User: My target is the ribonuclease VapC: MFVLDTNVISETFKPRPDAGVATWMDSSLATRSYVTAMTKAELLVGLANMPDGKRKAALGSVIGAFFTTWLKTPVLAFGDREAEAYAEIVSKRRFLGRPIREFDAQIASVARSRGFAVVTRNVADFSDCGINIVNPWEGA

My starting antibody Fv is: VH: QVQLVQSGAEVKKPGASVKVSCKAFGYTFTSRPIHWVRQAPGQGLEWVGWIKPGNGDTRYAQKFQGRVTMTRDTSISTAYMELSRLRSDDTAVYYCARMPRGFTDSSGSWGQGTMVTVSS VL: DIQMTQSPSSVSASVGDRVTIACQASQYISIDLNWYQQRPGKAPQLLIYKAFRYGSGVPSRFSGSGSGTDFTLTINSLQPEDFATYYCQQDNSYPYTFGGGTKLEIK

Where do they meet?

Advisor: In the model, CDR-H3 sits against the target's helical residues Thr12, Ala22, Asp26 and Trp70. CDR-L2 follows Thr12 through Arg16 and reaches Val62, while CDR-L1 touches Ala65. Binder residues carry H: or L: for the heavy or light chain, target residues have no prefix, and numbering is sequential along each chain. These structures and binding effects, however plausible, are computed rather than measured.

User: H:Asp105 only grazes Asp26. Can I order H:D105K without worrying about losing binding?

Advisor: Yes, binding is predicted to hold steady. The lysine meets Ala22 and H:Phe103 shifts from Thr12 toward Val62, Ala65 and Phe66, but other contacts are lost, perhaps cancelling any gain. The starting Fv remains the working design.

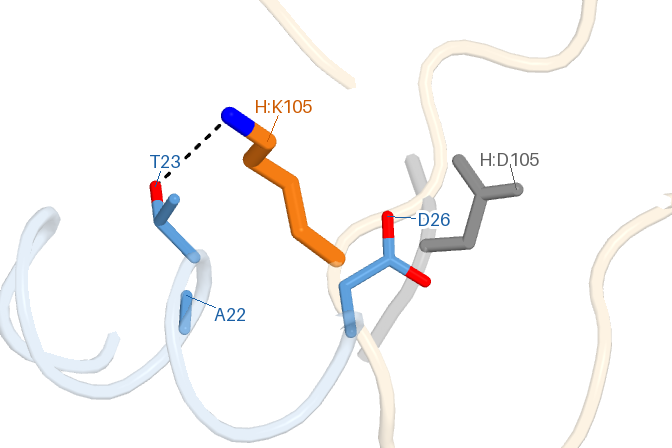
H:D105K is shown with the old side chain gray, the new one orange, and target residues Ala22, Thr23 and Asp26 blue. Only one of the repeated predictions is pictured each time, with dashes for its possible hydrogen bonds; some don't hold up in repeat predictions, and the text doesn't count them.

User: L:Phe52 nestles against Phe13, Lys14, Pro15 and Val62. Any binding penalty from L:F52S?

Advisor: Yes, a large predicted penalty. The mutant cannot be placed reliably on the target. Serine is probably too small and polar to cover this largely hydrophobic patch.

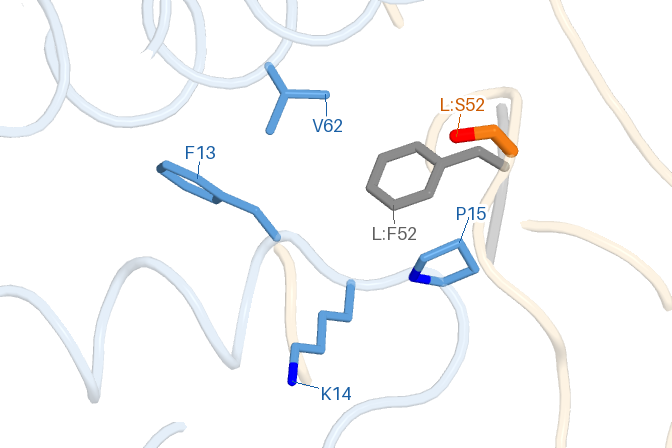
L:F52S is shown with Phe13, Lys14, Pro15 and Val62.

User: L:Ile31 touches Ala65. Is L:I31L a gain-of-affinity mutation?

Advisor: Yes, predicted affinity improves, and it joins the working design. Leucine contacts Ser61 and Val62 instead, so branching farther from the backbone may fit this helix better.

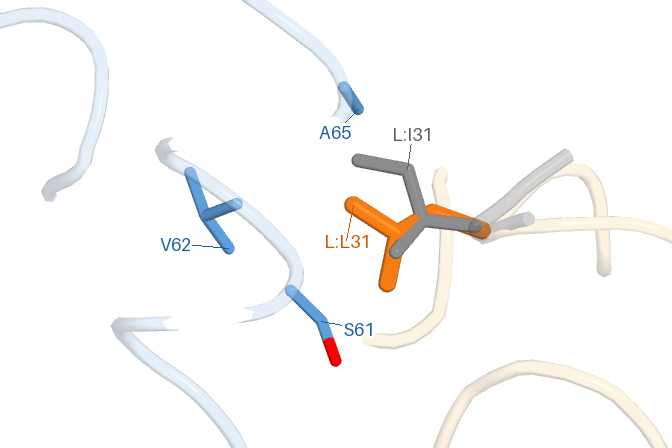
L:I31L is shown with Ser61, Val62 and Ala65.

User: H:Thr104 rests against Ala22, Thr23 and Asp26, hydrogen-bonding to the last. Can I order H:T104S without risking binding?

Advisor: Yes, binding is expected to improve, so it is carried forward. Serine only brushes Ala22 and Asp26 here, and the contacts don't explain the gain.

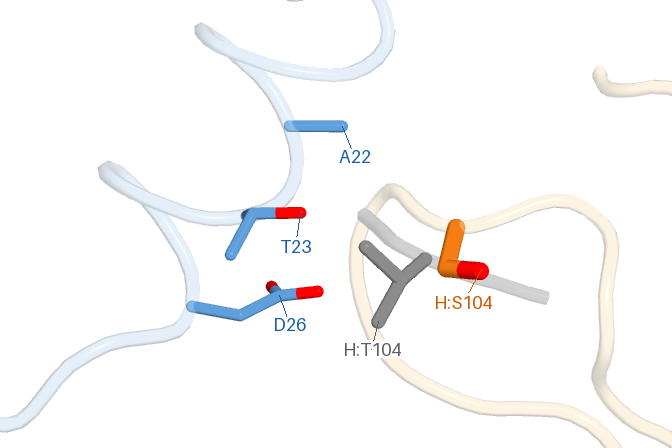
H:T104S is shown with Ala22, Thr23 and Asp26.

User: H:Phe103 now sits among Thr12, Ala22, Met25, Asp26 and Trp70, with a backbone hydrogen bond to Asp26. Any binding penalty from H:F103W?

Advisor: Yes, a heavy one is predicted. Tryptophan keeps the backbone bond and the Trp70 contact but loses the other packing, suggesting it is too bulky for the pocket.

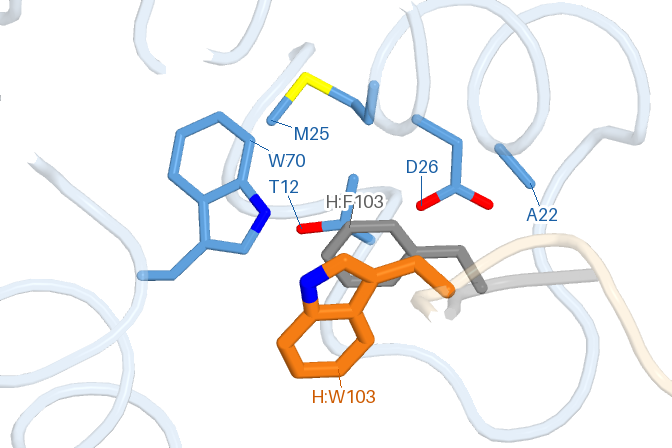
H:F103W is shown with Thr12, Ala22, Met25, Asp26 and Trp70.

User: Back at L:Phe52, on Phe13 through Pro15 and Val62, does L:F52L gain affinity?

Advisor: No, computed affinity falls sharply, and no dependable binding pose emerges. Hydrophobicity alone seems insufficient, and the patch may need a flat ring.

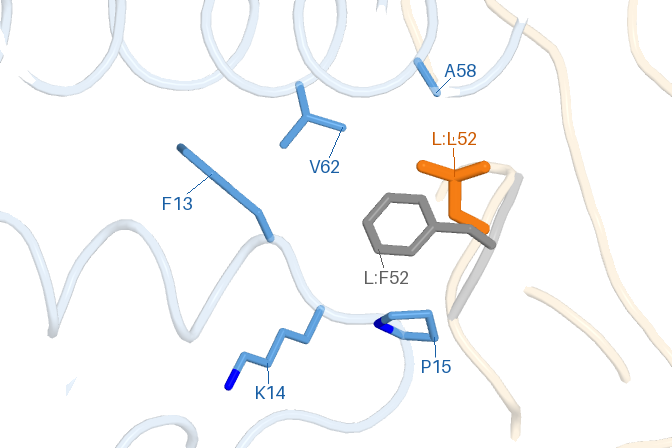
L:F52L is shown with Phe13, Lys14, Pro15, Ala58 and Val62.

User: H:Phe103 occupies the pocket by Met25 and Trp70. Can I order H:F103H without losing binding?

Advisor: No, predicted binding drops. Histidine keeps most contacts and adds a hydrogen bond to Asp26, but its smaller, polar ring probably suits the hydrophobic lining less well.

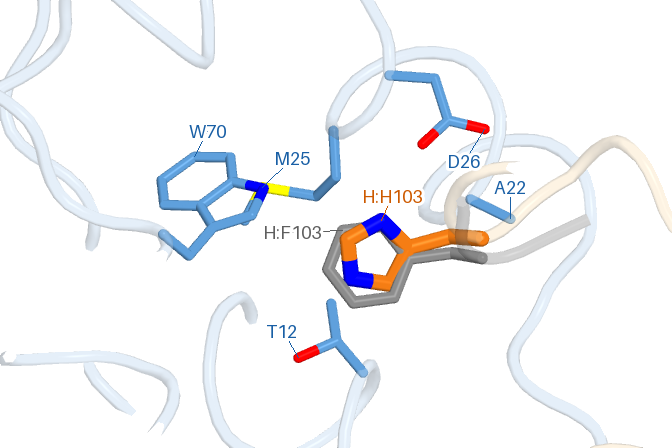
H:F103H is shown with Thr12, Ala22, Met25, Asp26 and Trp70.

User: L:Arg53 hydrogen-bonds to the backbone of Thr12. Any binding penalty from L:R53L?

Advisor: Yes, a severe one in the prediction, which leaves the pose uncertain. Leucine lacks arginine's reach, charge and hydrogen-bond donors, any of which could matter beside backbone carbonyls.

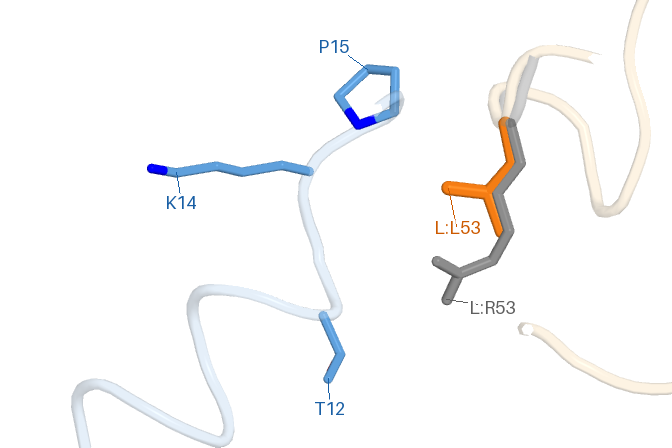
L:R53L is laid onto the working design's pose beside Thr12, Lys14 and Pro15.

User: L:Tyr54 lies against Pro15 and Arg16, bonding backbone to backbone with Pro15. Is L:Y54N a gain-of-affinity mutation?

Advisor: No, it greatly reduces predicted affinity, with no trustworthy pose. Asparagine could offer the same backbone bond, so the ring's packing is probably what is missed.

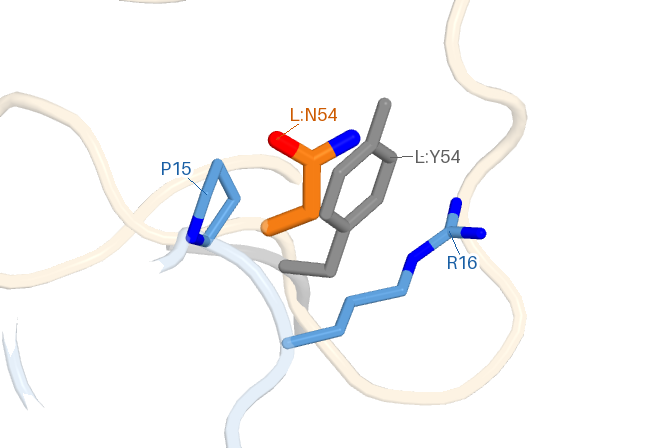
L:Y54N is shown with Pro15 and Arg16.

User: L:Gly55 scarcely reaches Arg16. Can I safely order L:G55D?

Advisor: No, binding is expected to drop. Aspartate also only skims Arg16, forming no salt bridge, and the contacts leave the loss unexplained.

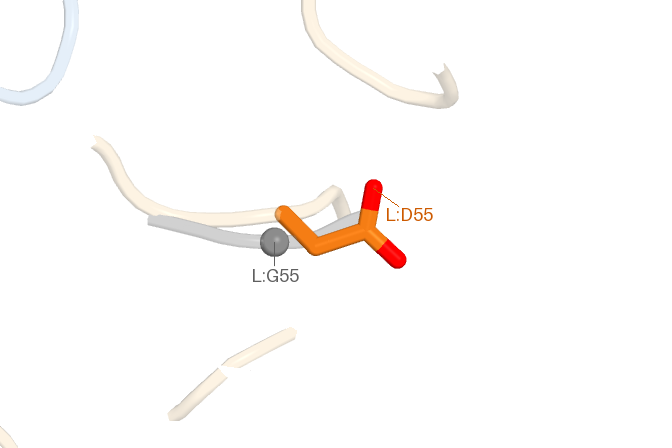
L:G55D is shown with no target residue close enough to draw.

User: Given L:Phe52's contacts with Phe13 through Pro15 and Val62, any binding penalty from L:F52Y?

Advisor: None is predicted, and no bonus either, so phenylalanine stays. Tyrosine keeps those contacts, probably because it has the same ring, although L:Arg53 loses its bond to Thr12.

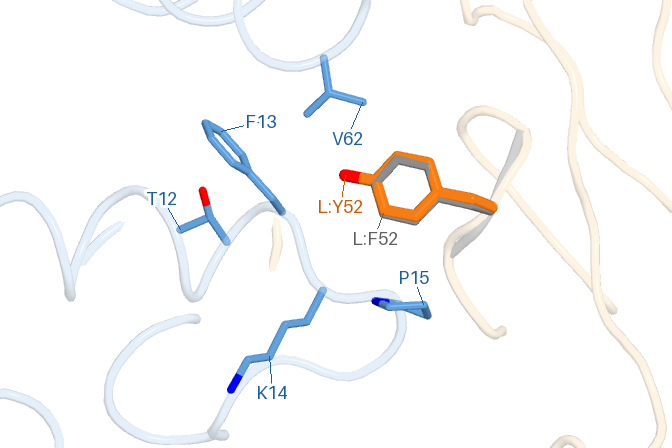
L:F52Y is shown with Thr12, Phe13, Lys14, Pro15 and Val62.

User: In the working design, L:Arg53 still bonds to Thr12's backbone. Does L:R53D raise affinity?

Advisor: No, modelled affinity falls steeply, and the mutant has no convincing pose. Like leucine, aspartate removes a long, positive side chain. That may matter more than the Thr12 bond itself, which L:F52Y loses without apparent cost.

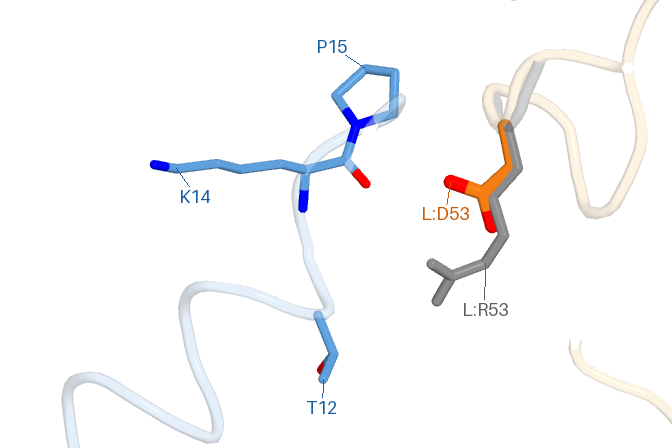
L:R53D is laid onto the working design's pose beside Thr12, Lys14 and Pro15.

User: With L:Phe52 covering Phe13, Lys14, Pro15 and Val62, can I order L:F52W without losing binding?

Advisor: No, predicted binding weakens. Tryptophan loses Lys14 while keeping the rest. It fares better than serine or leucine, suggesting that an aromatic ring helps but a single ring fits best.

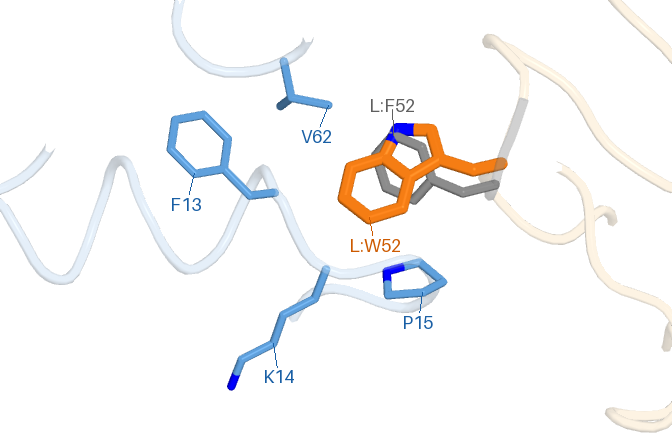
L:F52W is shown with Phe13, Lys14, Pro15 and Val62.

User: H:Gly102 makes only glancing contact with Asp26. Any binding penalty from H:G102R?

Advisor: None; it's a large predicted bonus, and it enters the working design. Arginine lies against Trp70, and its backbone hydrogen-bonds to Asp26. Neighboring H:Arg101 now touches Asp26 and bonds to its backbone, while L:Leu31 trades Ser61 for Ala65. Added packing and a less flexible loop may explain the gain.

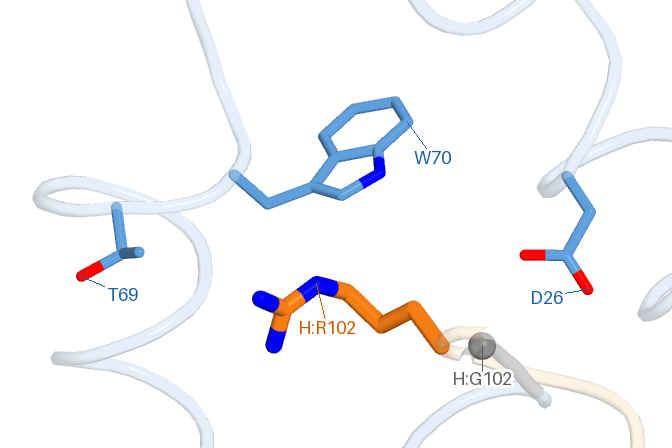
H:G102R is shown with Asp26, Thr69 and Trp70.

User: Given that hold of H:Arg101 on Asp26, is H:R101K a gain-of-affinity mutation?

Advisor: No, computed affinity is about unchanged, so arginine stays. Lysine still touches Asp26 but loses the hydrogen bond, which therefore seems dispensable.

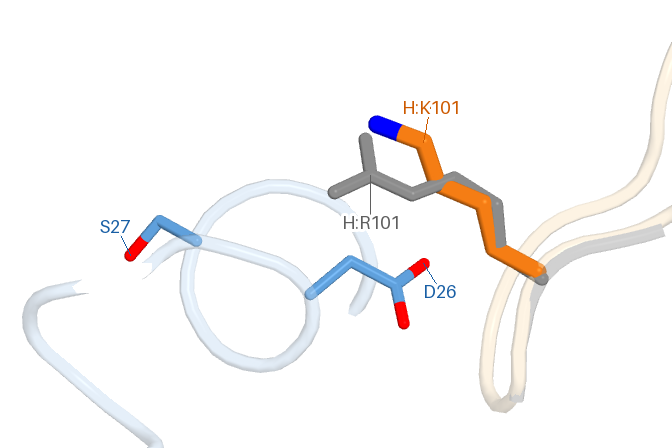
H:R101K is shown with Asp26 and Ser27.

User: H:Arg102 touches Trp70 and bonds through its backbone to Asp26. Can I order H:R102W without worry?

Advisor: Yes, binding is predicted to hold steady, though the working design keeps arginine. Tryptophan preserves both interactions and adds Ala65 and Thr69. Elsewhere, L:Leu31 regains Ser61, and L:Arg53 exchanges a bond to Lys14's backbone for contact with Pro15. Position H:102 apparently depends more on packing than on charge.

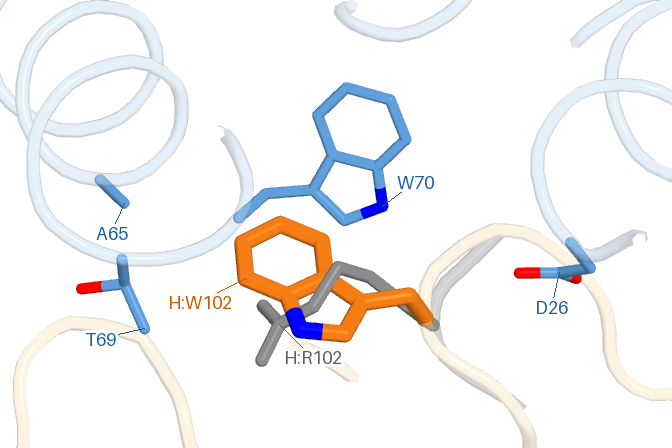
H:R102W is shown with Asp26, Ala65, Thr69 and Trp70.

User: Which design comes out best overall?

Advisor: The one combining L:I31L, H:T104S and H:G102R, predicted to bind far better than the start: VH: QVQLVQSGAEVKKPGASVKVSCKAFGYTFTSRPIHWVRQAPGQGLEWVGWIKPGNGDTRYAQKFQGRVTMTRDTSISTAYMELSRLRSDDTAVYYCARMPRRFSDSSGSWGQGTMVTVSS VL: DIQMTQSPSSVSASVGDRVTIACQASQYISLDLNWYQQRPGKAPQLLIYKAFRYGSGVPSRFSGSGSGTDFTLTINSLQPEDFATYYCQQDNSYPYTFGGGTKLEIK

Its interface is modelled with confidence. Every residue from H:Arg101 through H:Ser104 now hydrogen-bonds with Asp26. In the framework, L:Val58 and L:Ser60 bond to Arg16, and L:Ser67 to Ser61.

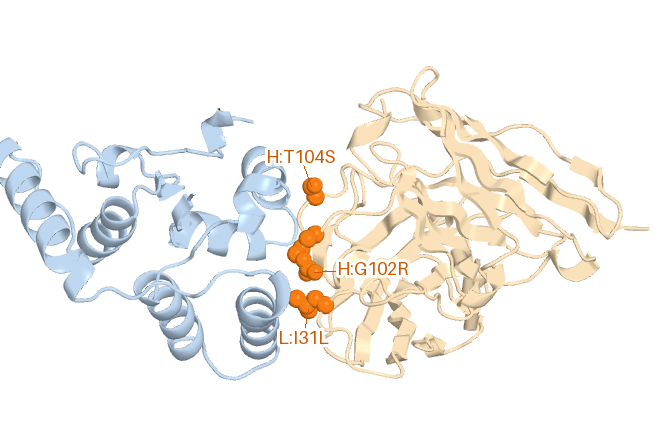
The whole final complex is shown with the target pale blue, the binder pale orange, and side chains that differ from the start as orange spheres.

User: What does this target want from a binder?

Advisor: The predictions favor two anchoring loops. CDR-L2 does best with phenylalanine or tyrosine at L:52 against Phe13, Pro15 and Val62, arginine at L:53 beside the target's backbone, and tyrosine at L:54 against Pro15 and Arg16. CDR-H3 does best with phenylalanine at H:103 in the pocket by Met25, a large side chain such as arginine or tryptophan at H:102 against Trp70, and hydrogen bonds around Asp26. Leucine at L:31 and serine at H:104 are favored over their beta-branched counterparts, and lysine is tolerated at H:101 and H:105.

The predictions argue against serine, leucine or tryptophan at L:52, leucine or aspartate at L:53, asparagine at L:54, aspartate at L:55, and a bulkier or more polar ring at H:103.